The target is a DUF6508 domain-containing protein from Pseudomonas: MSSTISNNDLSIILTAAPDFKRLKVAGSLDKAWRQTLWLFLHVLYQQGFVLSFDWQAEFAGKEKDLADVGALRVMSLEGVRKVLTAHVRMDRLCEGHLNSIAESGYLEQLVERLNVLRS

The starting binder was a 119-residue nanobody: EVQLVESGGGLVQPGGSLRLSCAASGRTSSIVEIGWFRQAPGQEREFVALILVLIDIPDYSDSAKGRFTISRDNAKNTVYLQMNSLKPEDTGVYFCAARTSERLIRYYWGQGTQVTVSS

Predicted starting complex, target first:
Amino acid sequence: MSSTISNNDLSIILTAAPDFKRLKVAGSLDKAWRQTLWLFLHVLYQQGFVLSFDWQAEFAGKEKDLADVGALRVMSLEGVRKVLTAHVRMDRLCEGHLNSIAESGYLEQLVERLNVLRS
Amino acid sequence: EVQLVESGGGLVQPGGSLRLSCAASGRTSSIVEIGWFRQAPGQEREFVALILVLIDIPDYSDSAKGRFTISRDNAKNTVYLQMNSLKPEDTGVYFCAARTSERLIRYYWGQGTQVTVSS
Repeated sequence: MSSTISNNDLSIILTAAPDFKRLKVAGSLDKAWRQTLWLFLHVLYQQGFVLSFDWQAEFAGKEKDLADVGALRVMSLEGVRKVLTAHVRMDRLCEGHLNSIAESGYLEQLVERLNVLRS
Repeated sequence: EVQLVESGGGLVQPGGSLRLSCAASGRTSSIVEIGWFRQAPGQEREFVALILVLIDIPDYSDSAKGRFTISRDNAKNTVYLQMNSLKPEDTGVYFCAARTSERLIRYYWGQGTQVTVSS
């Protein structure tokens, strides 16, 4: 299990970014949209992006940090990894969670922050 | 549709071991994730272990790491959870769960198998 993500790893992840244009046109129930979201999740695991840490303890009392778009602008790569990991783990506990954060626009902002951090 | 049938639960003393099995049937070729959740009385269901089928990568909860091993027999469409060094806090109903390529958001669930760790 690696805690380090290379620029090549980020490029692979960003190439697999969910199809947010399809989300906007076809809606969150569209199967093709959901396929791109699932493939993104798959690539996150494949590239070792998902961190092993106590995400529930880390974000206890700080749940607002998991949806704070403003905070993303200054967030480090490690910070983005922790936040995205928390959402990935939450999706296992609450079915549809990743789809919901995509609907809110937050997931697209996370992906955009990763794009900025790659360079 | 996918059906999941768990087996292998039982009563075991602290420090003991159990091996749970989950037999999948139906459209098993569409399964993209499969694994185990558990639920203690009065608590919410929690993640234990999953295999991402296409890349054969397991993922474990913090409580499972180092003690539990998830594995899969593709020929028999069966997933196993080897549980070692069991503790009273591992007591609960263990559910097999799977996601499929045509459903992606919601899990199919088995009926559960009881694991009781008590002296």

The site is mostly helical. One stretch of the target presents R34, Q35, W38, H42, Y45 and Q46, while another supplies the charged R89, D91, R92 and, in a loop, E95. The nanobody met this surface with its CDR loops and part of its framework. Residues are numbered sequentially along each chain, not by an antibody scheme. Nothing here was measured; every structure and outcome is a prediction.

## Round 1: I105→T

The binder's I105, in CDR3, rested against target R34 and N99. Compared with the starting design, our first baseline, I105→T lost heavily on predicted affinity. No reliable pose emerged. Threonine is smaller and more polar than isoleucine, so it probably gave up useful nonpolar packing.

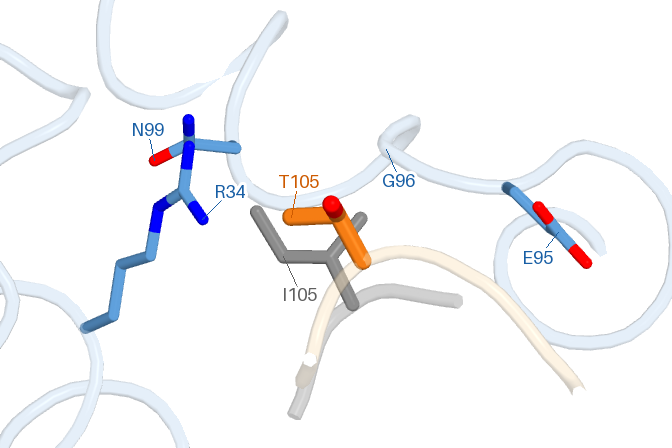
I105→T beside target R34, E95 and N99, with the old side chain gray, the new one orange and target residues blue. Here and below, any dashes link polar atoms that lie close in one sampled model; only those that persist from model to model count as bonds in the text.

## Round 2: Y107→F

Y107 in CDR3 touched target E95 and hydrogen-bonded to it through the backbone. Y107→F was predicted to leave binding about unchanged, and the baseline stayed. Phenylalanine kept those contacts, suggesting that the hydroxyl mattered little. Elsewhere, binder D62 gained a hydrogen bond to target D54's backbone, and binder R106 a salt bridge with target E95, without evident benefit.

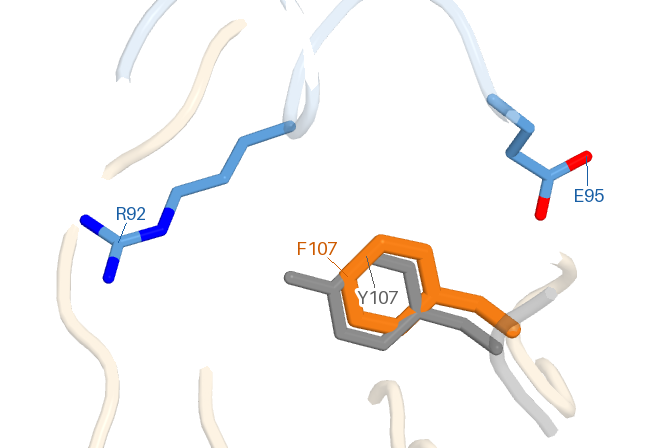
Y107→F beside target R92 and E95.

## Round 3: V32→I/R103→D

V32 in CDR1 lay against target W38, while R103 in CDR3 had no consistent partner. Under V32→I/R103→D, the modelled interaction was strongly favored, and the pair became the baseline.

I32 still touched target W38. D103 formed a salt bridge and a backbone hydrogen bond with target R34, although binder Y107 lost its packing against target E95. Replacing a positive charge with a negative one near an arginine plausibly helped, but neither mutation was tested alone.

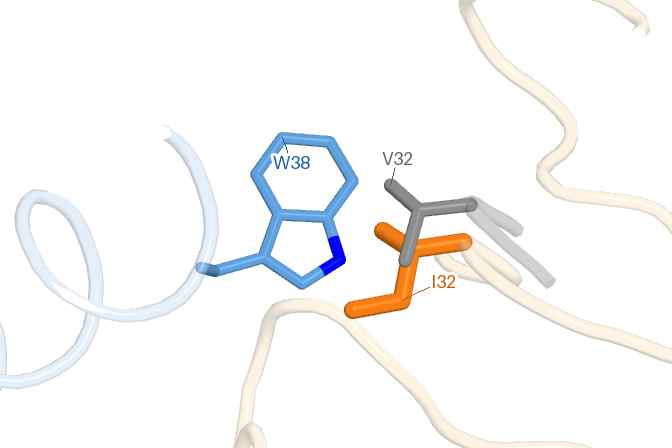
V32→I beside target W38.

## Round 4: Y107→W

Binder Y107 now leaned on target R92 and retained its backbone hydrogen bond to E95. Y107→W roughly tied with the baseline on predicted affinity and was not kept. Tryptophan added a hydrogen bond to target R92's backbone and packing against E95, so the contacts alone do not explain the tie.

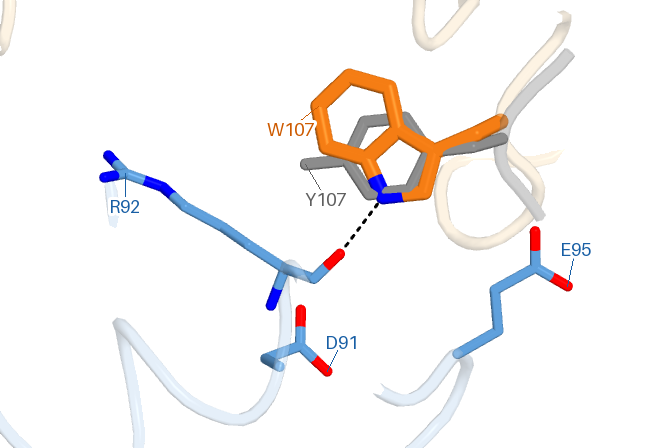
Y107→W beside target D91, R92 and E95.

## Round 5: I32→F/D103→Y

Binder I32 contacted target W38, and binder D103 paired with target R34. I32→F/D103→Y was predicted to make a much poorer binder than the baseline.

F32 reached target H42 as well as W38, but Y103 only grazed target R34. Binder R99 also lost its hydrogen bond to target D91, and binder L104 its contact with target Q35. Losing the salt bridge is a plausible cause, though phenylalanine may have contributed.

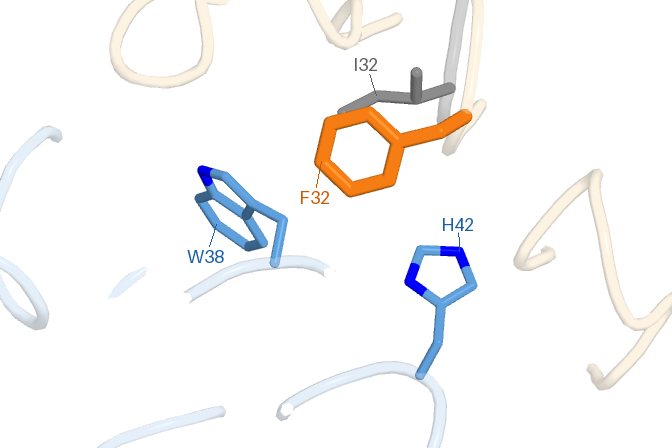
I32→F beside target W38 and H42.

## Round 6: I57→M

I57 in CDR2 sat against target Q46. With I57→M, the computed interaction was essentially unaffected, and the baseline stood. Methionine touched target Y45 instead, apparently an even trade.

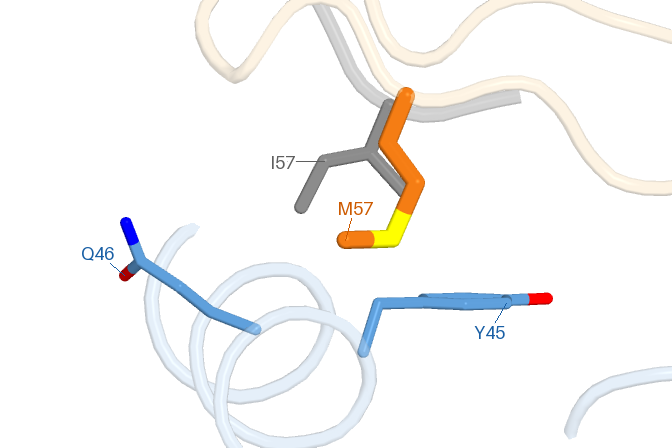
I57→M beside target Y45 and Q46.

## Round 7: I105→G

In this baseline, binder I105 nestled against target R34 and E95. I105→G lost by a wide margin on predicted affinity and gave no dependable pose. Glycine removes the side chain, which probably cost packing and may have loosened CDR3.

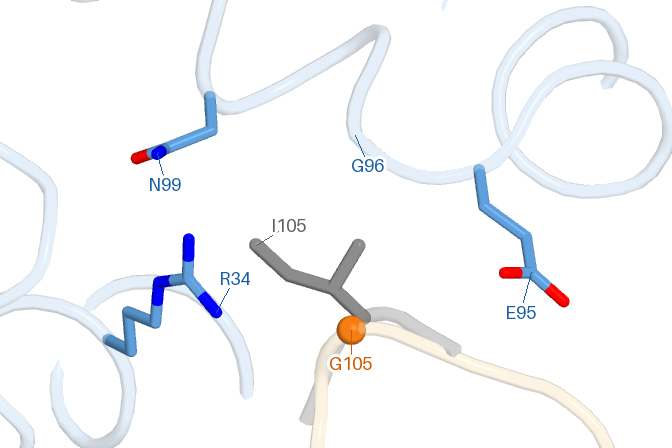
I105→G beside target R34, E95 and N99.

## Round 8: I105→S

I105→S put a small polar residue at the same contact with target R34 and E95. The expected result was a far weaker binder than the baseline. Its placement was uncertain, but as with threonine, a hydroxyl seemed a poor substitute for hydrocarbon bulk.

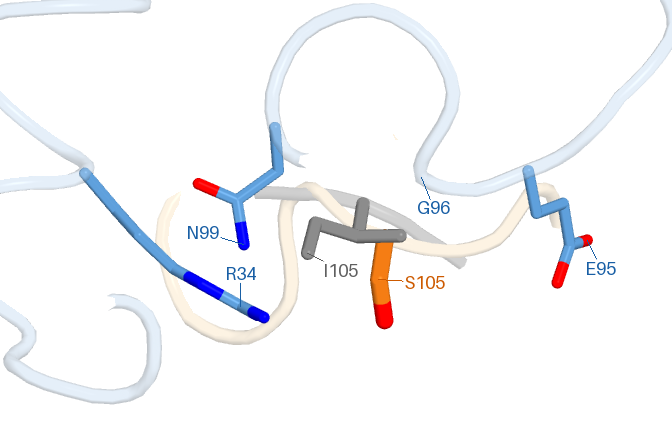
I105→S beside target R34, E95 and N99.

## Round 9: L52→S/I55→Y

In CDR2, L52 touched target H42 and Y45, and I55 touched target H42 and Q46. Under L52→S/I55→Y, predicted binding was strongly disfavored relative to the baseline, with no trustworthy pose. Serine may have left a gap, or tyrosine may have crowded the helix; the effects cannot be separated.

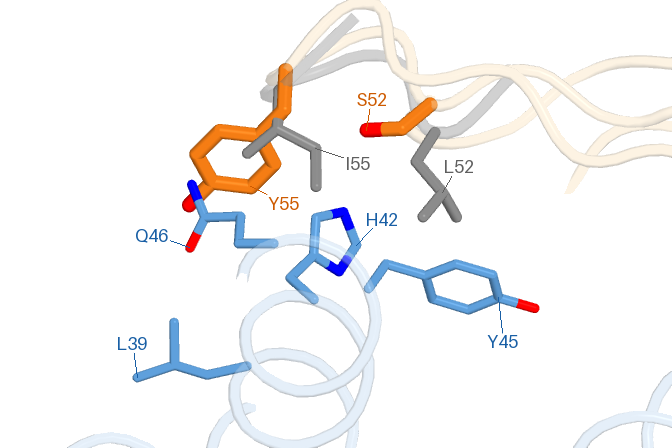
L52→S/I55→Y overlaid on the earlier pose, beside target H42, Y45 and Q46.

## Round 10: L52→I/D59→A

Binder L52 lay against target H42 and Y45. D59, also in CDR2, touched and hydrogen-bonded to target Y45 and formed salt bridges with target R89 and R92. L52→I/D59→A fell far behind the baseline on computed affinity, and the nanobody could not be placed reliably. Removing the charge is the likelier cause, though isoleucine's different branching could also matter.

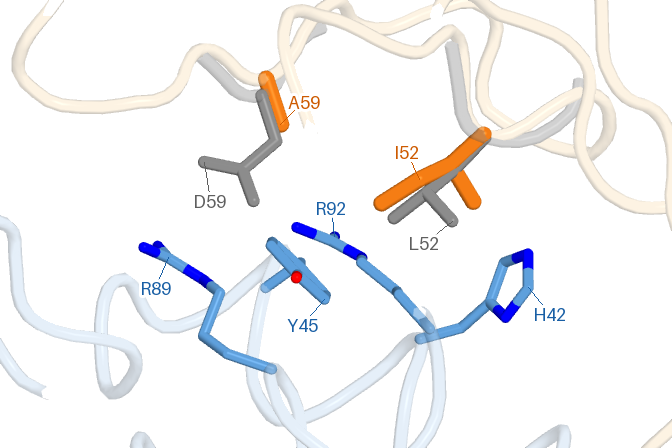
L52→I/D59→A overlaid on the earlier pose, beside target H42, Y45, R89 and R92.

## Round 11: D103→R/I105→T

Binder D103 and I105 both met target R34, with I105 also touching target E95. D103→R/I105→T was predicted to bind much more poorly than the baseline and yielded no convincing pose. Arginine may have repelled target R34, but the threonine mutation had already been very costly alone in round 1.

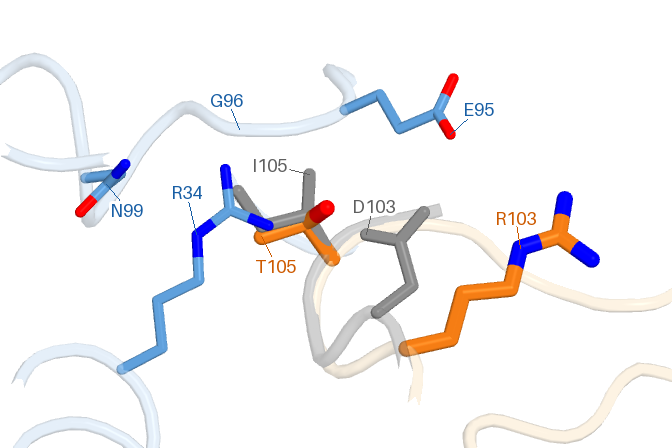
D103→R/I105→T beside target R34, E95 and N99.

## Round 12: L54→W/D59→L

L54 in CDR2 contacted target W38, while binder D59 engaged target Y45, R89 and R92. With L54→W/D59→L, the modelled interaction was far less favorable than the baseline's, and the pose was unresolved. Leucine cannot form aspartate's salt bridges, which may be explanation enough. Tryptophan's own effect remains unknown.

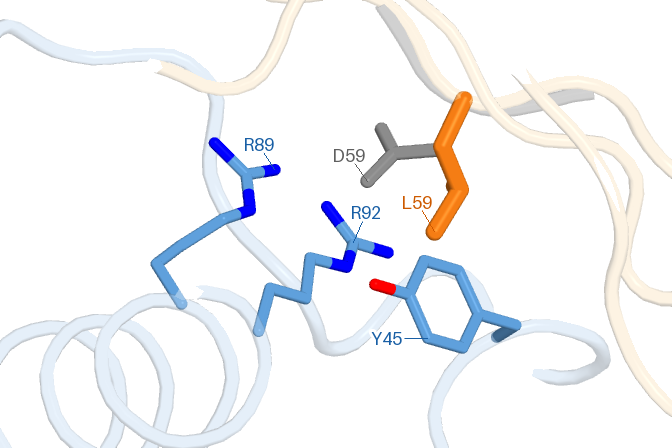
D59→L overlaid on the earlier pose, beside target Y45, R89 and R92.

## Round 13: D59→N/Y107→D

Binder D59 paired with target R89 and R92, and binder Y107 met target R92 and E95. D59→N/Y107→D lost heavily to the baseline on predicted affinity, leaving no reliable pose to inspect. Asparagine keeps aspartate's approximate shape without its charge, while D107 would put an acid near target E95. Either could have hurt.

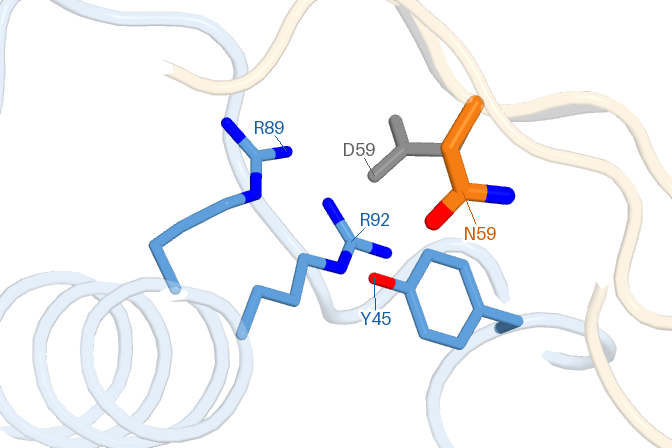
D59→N overlaid on the earlier pose, beside target Y45, R89 and R92.

## Round 14: I32→W

I32 in CDR1 rested on target W38. I32→W was predicted to make a better binder and became the baseline.

Tryptophan spread across target Q35, W38, L39 and H42. Target W38 also gained packing from binder R99 and a hydrogen bond from binder L104's backbone, while losing touch with binder L54. The broad ring probably covered the helix more fully, which suggests that bulk alone was not the problem in round 5.

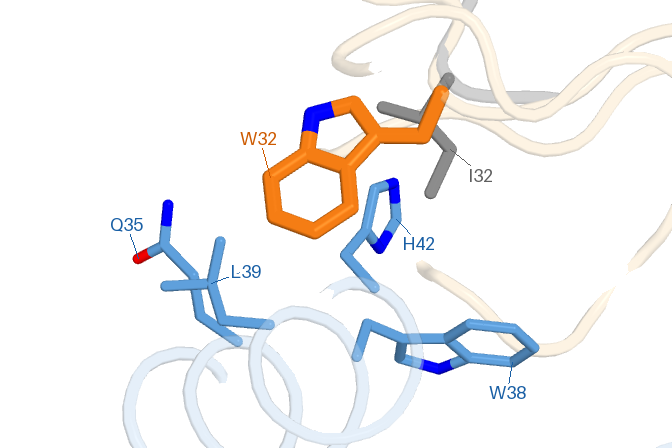
I32→W beside target Q35, W38, L39 and H42.

## Round 15: D59→S

Binder D59 still engaged target Y45, R89 and R92. Under D59→S, predicted binding was strongly disfavored against the new baseline, and no clear pose emerged. This mutation isolated the position: serine can hydrogen-bond, but it probably lacked the charge and reach to hold the arginines.

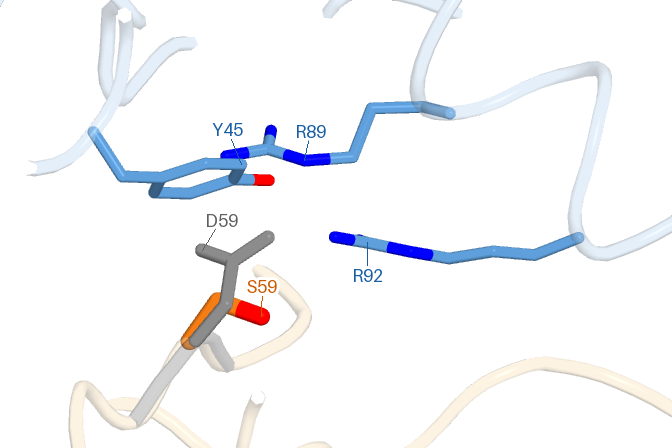
D59→S overlaid on the earlier pose, beside target Y45, R89 and R92.

## Round 16: D59→I

D59→I offered target Y45, R89 and R92 a branched hydrocarbon in place of the acid. It trailed the baseline badly on computed affinity, again without a dependable pose. Nonpolar bulk apparently could not replace the salt bridges and hydrogen bond.

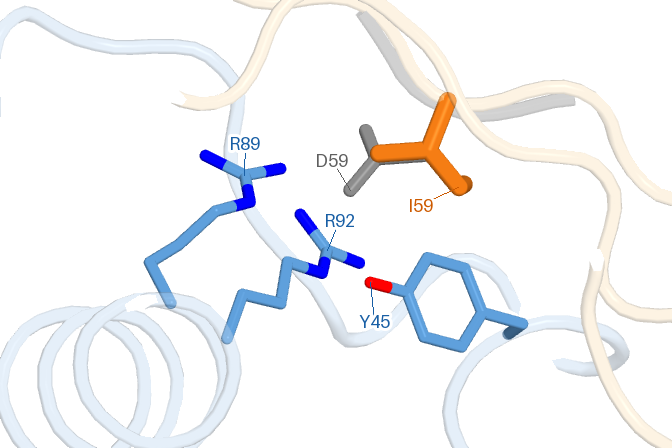
D59→I overlaid on the earlier pose, beside target Y45, R89 and R92.

## Round 17: L104→P

L104 in CDR3 lay along target R34, Q35 and W38, with a backbone hydrogen bond to W38. L104→P was predicted to leave a much poorer binder than the baseline.

Proline touched only target R34. Binder W32 lost target H42, and binder D103 lost its backbone hydrogen bond to target R34. Binder Y107 shifted its packing from target R92 to E95, and binder I105 picked up target N99. Proline's rigid ring probably reshaped the loop as well as shrinking the contact.

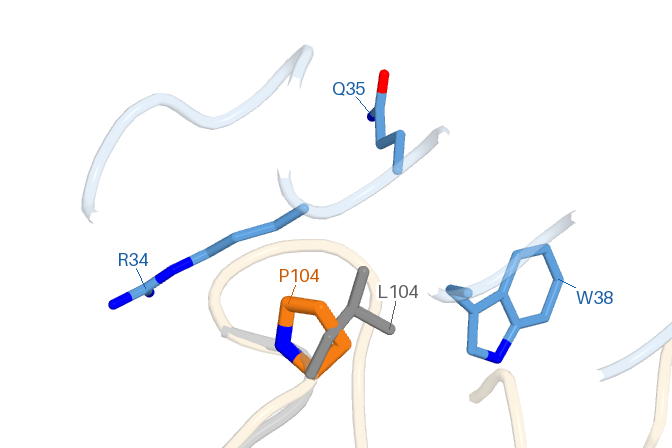
L104→P beside target R34, Q35 and W38.

## Round 18: L52→F

L52 in CDR2 now contacted target Y45. With L52→F, the modelled interaction was favored, and the variant became the baseline.

Phenylalanine reached target H42 as well as Y45. Target W38 gained a hydrogen bond with binder E33 and lost the one with binder L104's backbone. A larger, flat side chain likely fitted these neighboring target rings better.

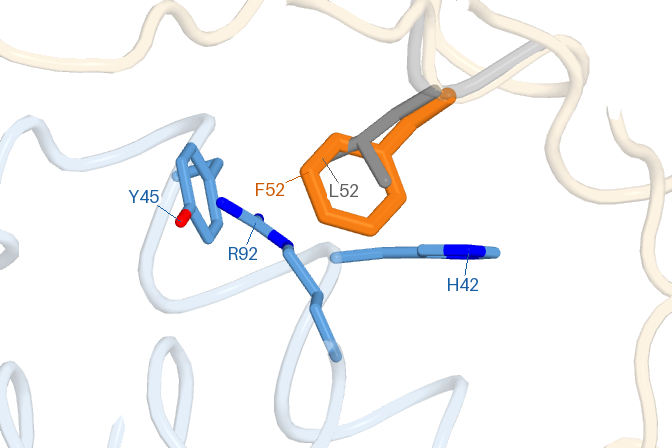
L52→F beside target H42, Y45 and R92.

## Round 19: F52→E/E102→L

Binder F52 sat against target H42 and Y45, and E102 in CDR3 formed a salt bridge with target K31. F52→E/E102→L lost heavily to the baseline on predicted affinity, with no credible pose. Putting a charge on the aromatic patch and removing the salt bridge could each have contributed.

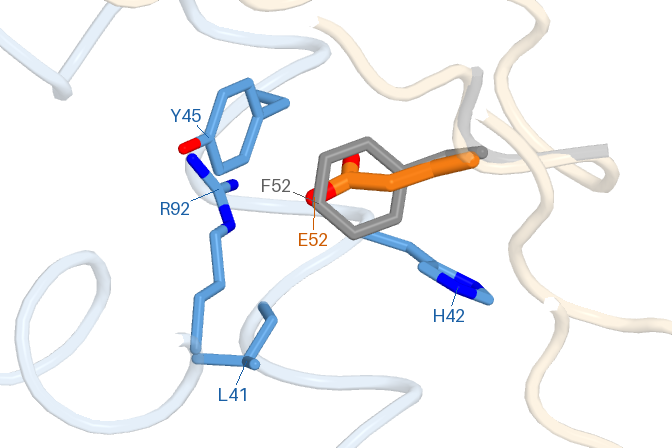
F52→E overlaid on the earlier pose, beside target L41, H42, Y45 and R92.

## The final design

The best design came from round 18: EVQLVESGGGLVQPGGSLRLSCAASGRTSSIWEIGWFRQAPGQEREFVALIFVLIDIPDYSDSAKGRFTISRDNAKNTVYLQMNSLKPEDTGVYFCAARTSEDLIRYYWGQGTQVTVSS

It carried V32→W/L52→F/R103→D, with position 32 changed by way of isoleucine. Its interface was modelled with confidence, and its predicted binding was far better than the starting design's.

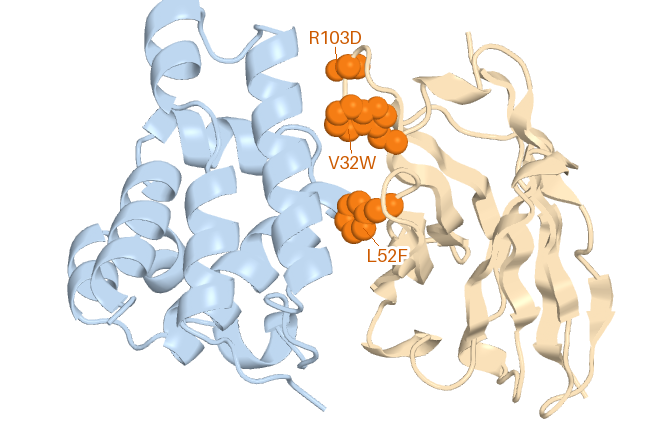
The final complex, with the target pale blue, the binder pale orange and side chains that differ from the start as orange spheres.

## What this target wants

The predictions favor broad aromatic side chains along the target helix: tryptophan at binder position 32 over target Q35, W38, L39 and H42, and phenylalanine at binder position 52 against target H42 and Y45. Each helped as a single mutation.

They also favor aspartate at binder position 59, facing target Y45, R89 and R92, with binder F37, F47 and L50, none of them varied, around that last arginine. In CDR3, they favor nonpolar packing from L104 and I105. Aspartate at binder position 103 is a reasonable but less certain choice, since it was never isolated and its pairing with target R34 was not among the final contacts.

Binder position 107 accepted other aromatics, and position 57 accepted methionine, without predicted gain. The changes to avoid in the binder are neutralizing D59, making I105 small or polar, and putting proline at 104. Serine or glutamate at 52 also looks unfavorable, though that evidence comes only from paired mutations.